Variants of a minibinder against a bacterial PAS domain S-box-containing protein

Target sequence: MFQESAVGFIQKSSIGIHAVSPKGIIKYANQFELDILGYLEEEYVGHHVSEFQINDKCLNDMMEKLGEFKNLINYPSRVQGKNEIKYILYNSSVYEQGGEFIHTRCFGCEISQKVYEVLVEESAYLKG

Starting binder sequence: SDEEEAKELFKKIMKLVDKLLKTSSPSSIFQAKNYQNIAINLYRYVKNKKVLKRVFKIFIEQLEDILEEAEKEENN

Structure prediction before any mutation:
Amino acid sequence: MFQESAVGFIQKSSIGIHAVSPKGIIKYANQFELDILGYLEEEYVGHHVSEFQINDKCLNDMMEKLGEFKNLINYPSRVQGKNEIKYILYNSSVYEQGGEFIHTRCFGCEISQKVYEVLVEESAYLKG
Amino acid sequence: SDEEEAKELFKKIMKLVDKLLKTSSPSSIFQAKNYQNIAINLYRYVKNKKVLKRVFKIFIEQLEDILEEAEKEENN
Repeated sequence: MFQESAVGFIQKSSIGIHAVSPKGIIKYANQFELDILGYLEEEYVGHHVSEFQINDKCLNDMMEKLGEFKNLINYPSRVQGKNEIKYILYNSSVYEQGGEFIHTRCFGCEISQKVYEVLVEESAYLKG
Repeated sequence: SDEEEAKELFKKIMKLVDKLLKTSSPSSIFQAKNYQNIAINLYRYVKNKKVLKRVFKIFIEQLEDILEEAEKEENN
């Protein structure tokens, strides 16, 4: 019998999870993502994603794809953590209701800088 | 071939992960699961097998370092 609430299960998961509104505002992040990046909830949730995405071309590409209801699959990114740059591999989709974009579902795995650099060699537009 | 080499590197990654999952080090177990998840996803989706081989070689080096640390902790 599953005894945990859905919210509690997501908060304690072993993968970073966040949701972003159509306006680019982070509406939710689980505790694992906050721990990876080193932020308190109030330093991250309620803020625009552009405060944390280092490469504007990468951010714009991700926002364009998600705005078209396309998934992100193993999308390498540089993210500004509180104390250091973090390298995150994103897998993301969009929650919609009646054809309207409600928020993203973004799942992030931390990767090393060396791995990030190899992956972006395959995709030149991610360099920056 | 690059495909055959990537497959052999993937198998080596899984063996290293299996060893780490059997340690008593919670941080090493967590790291091993993270490497496992990423390796499976990249193996499934990365078409350029030369890129995949480069990433998997890096994974192996990093997993070997983690295993060495985990084995030192078990000797306490």

All structures and binding changes here are computational predictions, not measurements.

Problem. Binder Val51 rests against target Glu122. With Val51 to Leu, would the binder hold on more firmly?

Solution. No, it is predicted to hold about as firmly as before. Leucine also reaches target Val118 and Leu119, without evident benefit. The starting design remains the baseline, the best design so far, on which each variant is built.

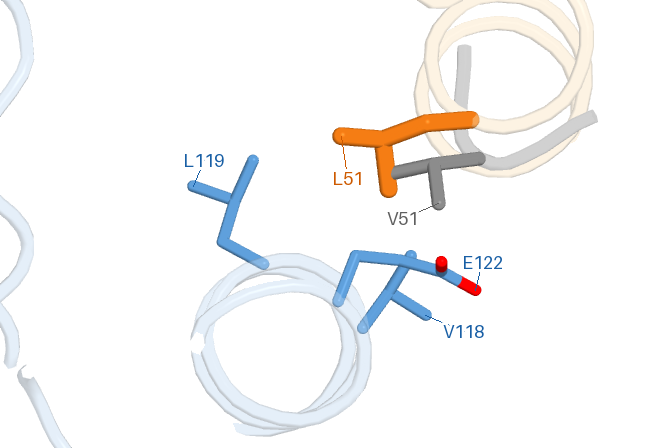
Val51 to Leu, with the old side chain in gray, the new one in orange, and target Val118, Leu119 and Glu122 in blue. Each close-up shows one of several predicted models, with close polar atoms joined by dashes; only those that persist from model to model count as bonds in the text.

Problem. The backbone of binder Asn41 hydrogen-bonds to target Asn74. Would Asn41 to Ser be a step backward?

Solution. No, it is a predicted step forward. Serine keeps the backbone bond and adds a side-chain hydrogen bond to the same asparagine, probably because its short reach places the hydroxyl well. This variant becomes the baseline.

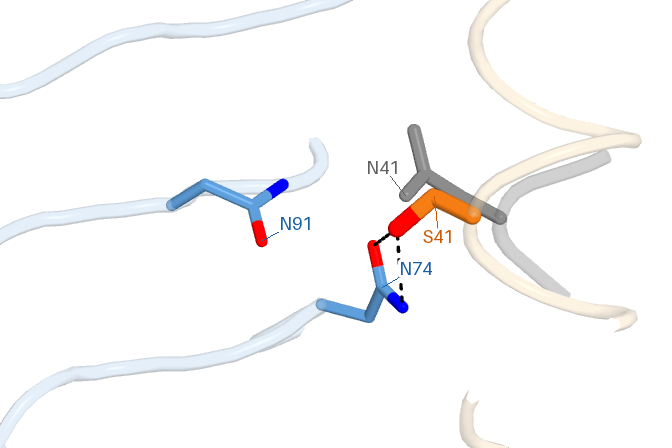
Asn41 to Ser, beside target Asn74 and Asn91.

Problem. Binder Ile58 lies against target Lys114 and Val115. What happens to binding with Ile58 to Trp?

Solution. Predicted binding falls sharply. The binder can no longer be placed reliably, which suggests that tryptophan is too bulky to fit against this target helix.

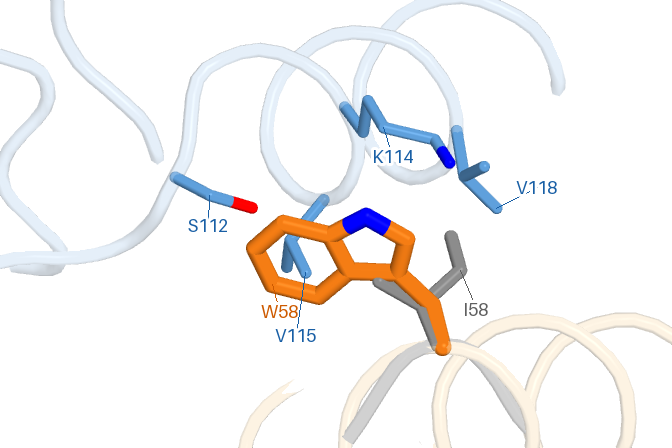
Ile58 to Trp, overlaid on the baseline pose near target Lys114, Val115 and Val118.

Problem. In the current baseline, binder Val51 only grazes target Val118, Leu119 and Glu122. Could Val51 to His weaken the interaction?

Solution. Yes, it is expected to weaken it greatly. No dependable bound structure emerges, so contacts cannot explain the loss, though a rigid ring may fit poorly here.

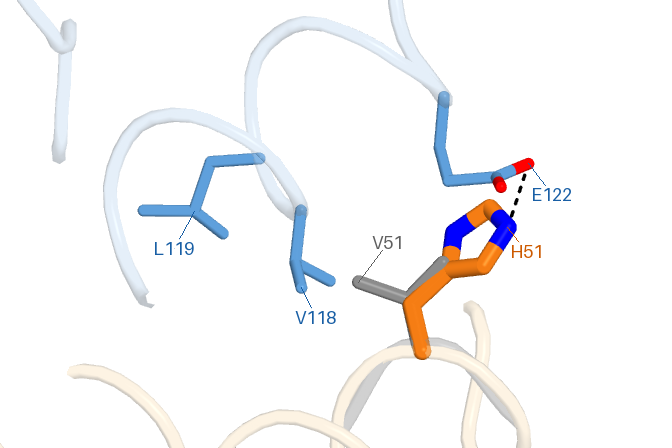
Val51 to His, with target Val118, Leu119 and Glu122.

Problem. Binder Asn34 hydrogen-bonds to the backbone of target Glu110. Would Asn34 to Arg give a firmer hold?

Solution. No, the computed hold is about the same. Arginine bonds to the same backbone, and its length and charge seem to add little. The baseline keeps asparagine.

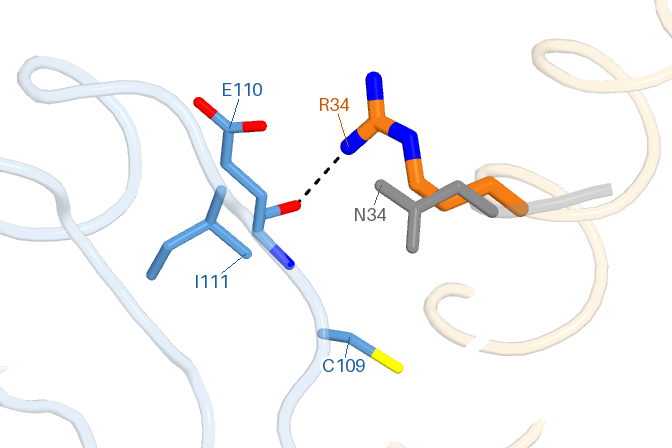
Asn34 to Arg, near target Cys109, Glu110 and Ile111.

Problem. Binder Tyr45 leans on target Ile73. Would Tyr45 to Asn set the binder back?

Solution. Yes, modelled binding worsens. Asparagine only brushes target Ile73 and Asn74, and a small polar amide is probably a poor substitute for a ring covering a hydrophobic side chain.

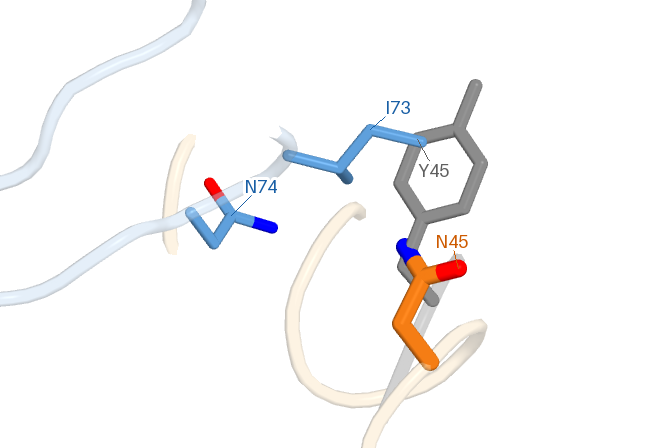
Tyr45 to Asn, beside target Ile73 and Asn74.

Problem. Binder Leu42 contacts target Asn74. How does binding respond to Leu42 to Phe?

Solution. Predicted binding decreases. Phenylalanine keeps that contact and adds target Leu89 and Leu119, but binder Val55 loses its packing against target Val115 and Leu119. The larger ring appears to gain contacts at its neighbour's expense.

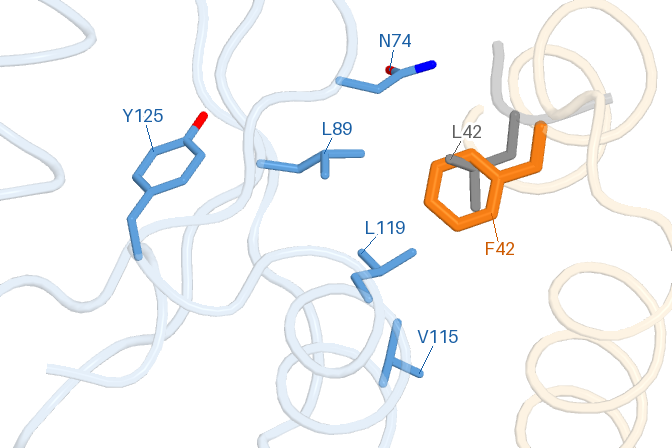
Leu42 to Phe, among target Asn74, Leu89, Val115 and Leu119.

Problem. Binder Val55 nestles among target Val115, Val118 and Leu119. Could Val55 to Tyr weaken the interaction?

Solution. Yes, the prediction is far weaker binding. The variant has no trustworthy docked arrangement, perhaps because this hydrophobic patch has no room for a large ring with a polar tip.

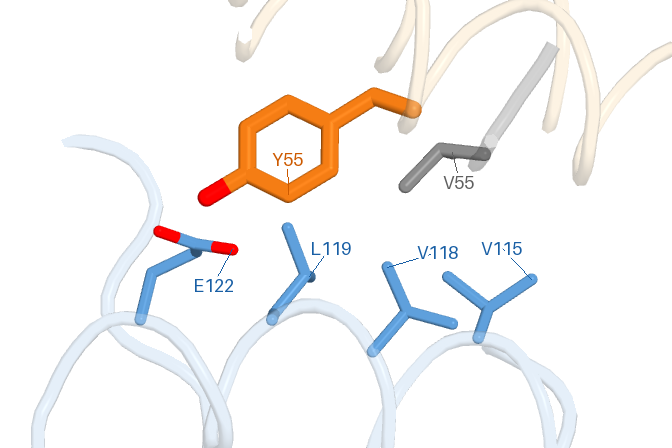
Val55 to Tyr, with target Val115, Val118 and Leu119.

Problem. Binder Leu42 still sits against target Asn74. With Leu42 to Asp, would the binder grip more firmly?

Solution. No, the expected grip is much looser. Its position on the target becomes uncertain. A likely cause is the cost of burying a negative charge near hydrophobic target Leu89.

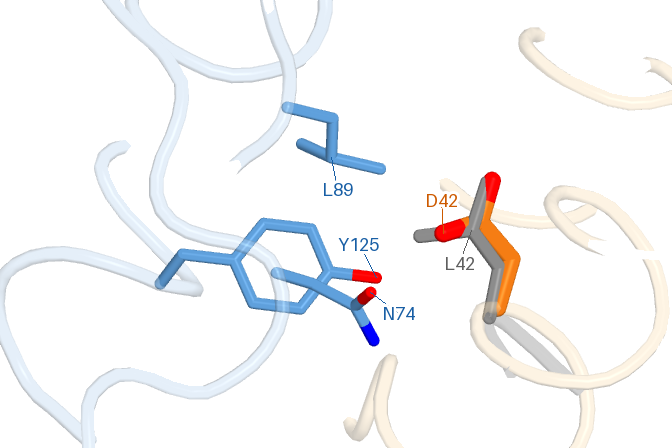
Leu42 to Asp, overlaid on the baseline pose near target Asn74, Leu89 and Tyr125.

Problem. Binder Tyr45 covers target Ile73. Would Tyr45 to Ala be a step backward?

Solution. Yes, computed binding worsens greatly. Alanine scarcely reaches target Ile73 and Asn74. Together with the asparagine variant, this suggests that the position needs a large packing surface.

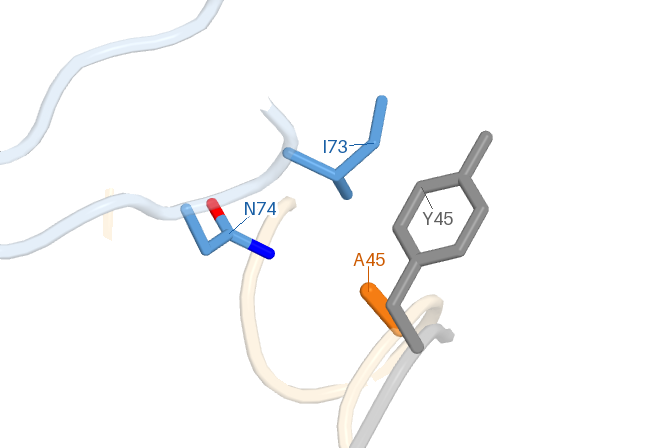
Tyr45 to Ala, beside target Ile73 and Asn74.

Problem. Binder Gln62 hydrogen-bonds to target Ser112. What does Gln62 to Glu do to binding?

Solution. Predicted binding rises greatly. Glutamate keeps the bond, while binder Val55 loses contact with target Val115, so the contacts alone do not explain the gain. A carboxylate may accept a stronger hydrogen bond and suit the positive charge of nearby target Lys114. This variant becomes the baseline.

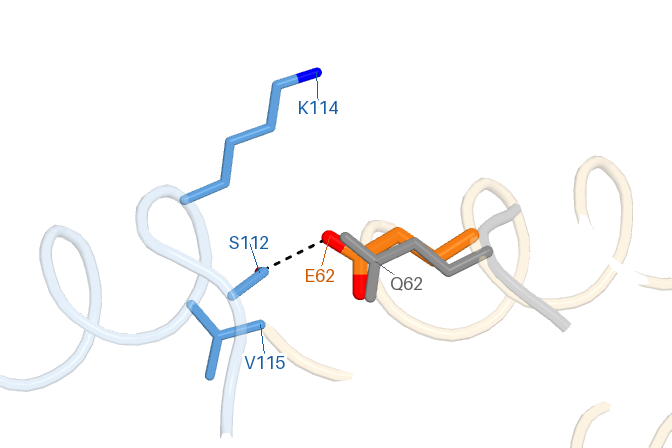
Gln62 to Glu, near target Ser112, Lys114 and Val115.

Problem. Binder Glu62 now makes the hydrogen bond to target Ser112. Could Glu62 to Asn weaken the interaction?

Solution. Yes, the modelled interaction is far weaker. Asparagine hardly touches that serine. It is probably too short to make the bond, and it also lacks the charge.

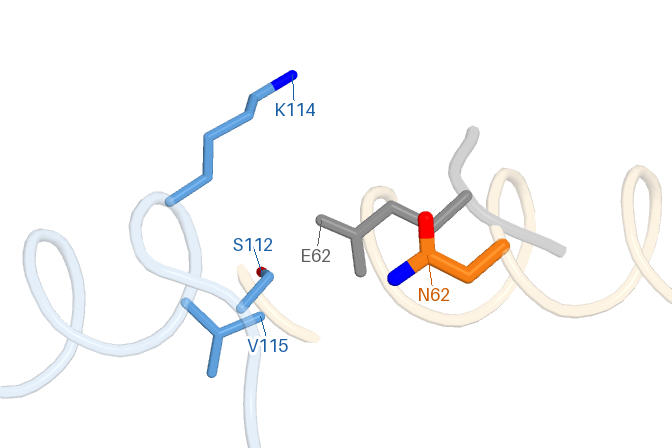
Glu62 to Asn, near target Ser112, Lys114 and Val115.

Problem. In this baseline, binder Val51 meets target Glu122. Would Val51 to Lys tighten the hold?

Solution. No, the predicted hold is much as before. Lysine forms a salt bridge with target Glu122, and both packs against target Leu119 and hydrogen-bonds to its backbone. The cost of ordering and desolvating lysine may cancel these gains. Valine stays.

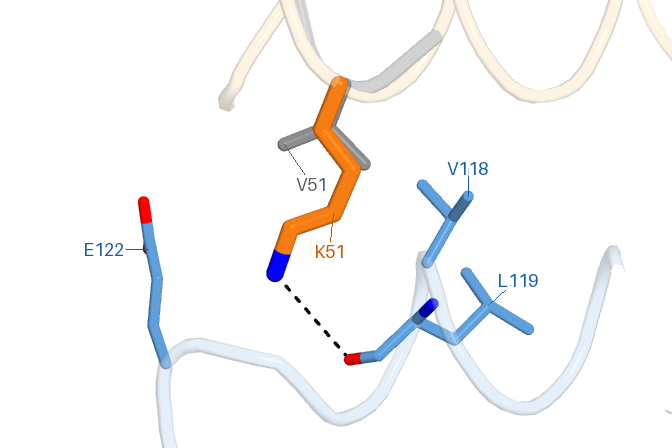
Val51 to Lys, with target Val118, Leu119 and Glu122.

Problem. Binder Val51 still touches target Glu122. Would Val51 to Leu be a setback now that the binder carries Ser41 and Glu62?

Solution. No, the prediction is more like standing still. Leucine contacts target Val118 and Glu122, and again the extra packing seems to matter little. The baseline is unchanged.

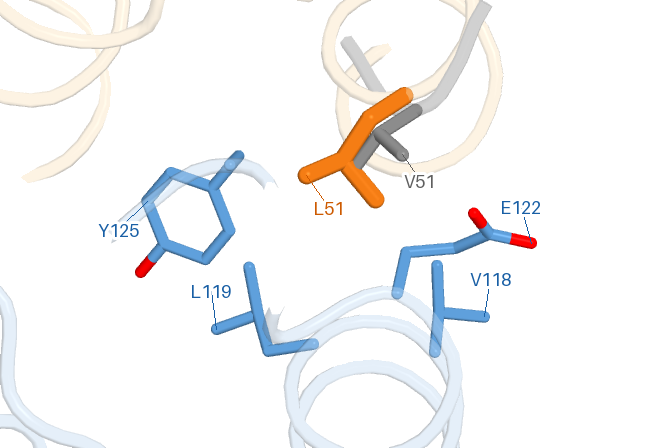
Val51 to Leu, with target Val118, Leu119, Glu122 and Tyr125.

Problem. With binder Val51 resting on target Glu122, what happens to binding after Val51 to Trp?

Solution. Computed binding drops steeply. Tryptophan lies against target Val118, Leu119 and Glu122 and hydrogen-bonds to the backbone of that valine, but binder Val55 loses contact with target Leu119. As with histidine, a rigid ring may disturb the fit where flexible chains can adapt.

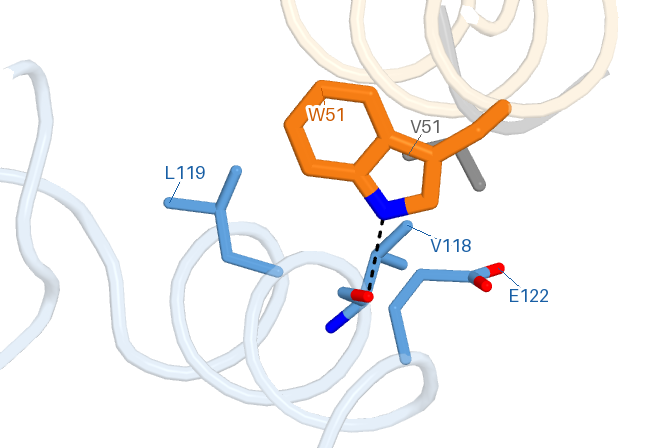
Val51 to Trp, with target Val118, Leu119 and Glu122.

Problem. Binder Phe30 touches target Ser14 and Phe32. Could Phe30 to Trp weaken the interaction?

Solution. That is unlikely, as it is expected to stay similar. Tryptophan keeps the contact with target Ser14 but loses target Phe32, and its broader surface may compensate. The baseline keeps phenylalanine.

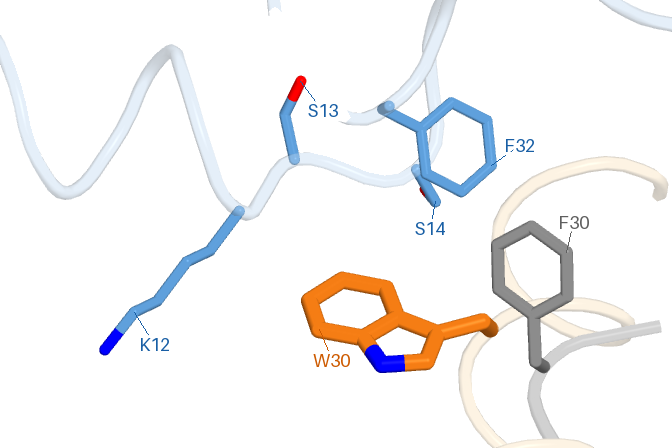
Phe30 to Trp, near target Ser14 and Phe32.

Problem. Binder Ile58 presses against target Lys114 and Val115. With Ile58 to Ala, would the binder hold on more firmly?

Solution. No, it is predicted to hold far less firmly. Alanine still touches target Lys114 but loses target Val115, and a new salt bridge from binder Glu61 to target Lys114 does not make up for it. Since tryptophan also fares badly, the site seems to need a medium-sized hydrophobic side chain.

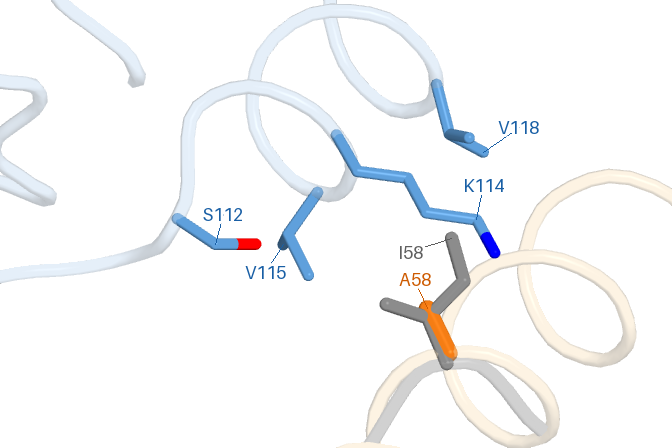
Ile58 to Ala, near target Lys114, Val115 and Val118.

Problem. Binder Ile38 rests on target Cys109. Would Ile38 to Ala be a step backward?

Solution. No, modelled binding takes a step forward. Alanine only skims target Leu89, Cys109 and Ile111. However, binder Phe30 trades target Ser14 for target Asp35 and Ile36, and binder Lys33 gains a hydrogen bond to target Ser14. The smaller side chain may let this binder helix settle into a better position. This variant becomes the baseline.

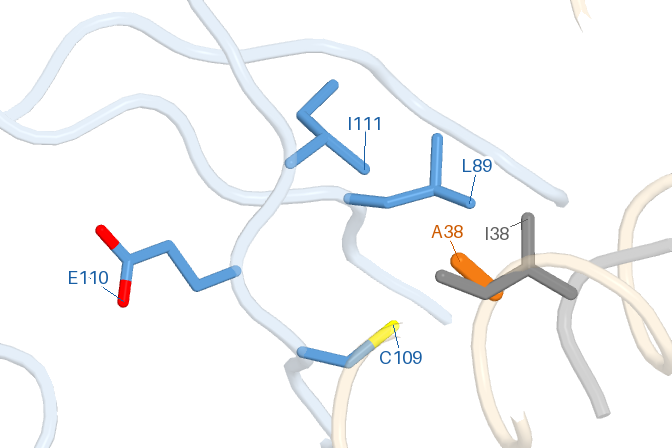
Ile38 to Ala, beside target Leu89, Cys109 and Ile111.

The best design overall combines Asn41 to Ser, Gln62 to Glu and Ile38 to Ala. It is predicted to bind far better than the start, with a confidently modelled interface.

Final binder sequence: SDEEEAKELFKKIMKLVDKLLKTSSPSSIFQAKNYQNAAISLYRYVKNKKVLKRVFKIFIEELEDILEEAEKEENN

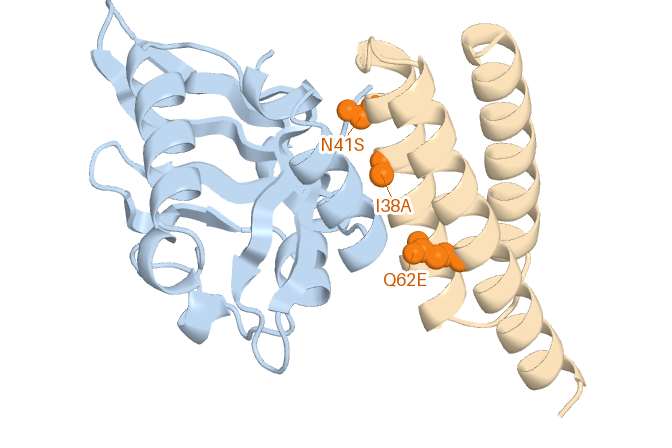
The final complex, with the target in pale blue, the binder in pale orange and the side chains that differ from the start as orange spheres.

Against the target helix bearing Val115, Val118 and Leu119, the predictions favor modestly sized hydrophobic side chains, namely binder Val55 and Ile58. Against the target strands, they favor aliphatic binder Leu42, a large ring like binder Tyr45 over target Ile73, and a small side chain like binder Ala38. The preferred polar partners are binder Ser41, which bonds to target Asn74 and Asn91 in the final design, and negatively charged binder Glu62, which reaches target Ser112.

There is some freedom elsewhere on the binder: position 30 tolerates tryptophan, 34 arginine, and 51 leucine or lysine, all without predicted gain. The predictions argue against rings at binder positions 42, 51, 55 and 58, a negative charge at 42, and shorter side chains at 45, 58 and 62. They also favor preserving the packing of binder Val55 over gaining contacts through a bulkier neighbour.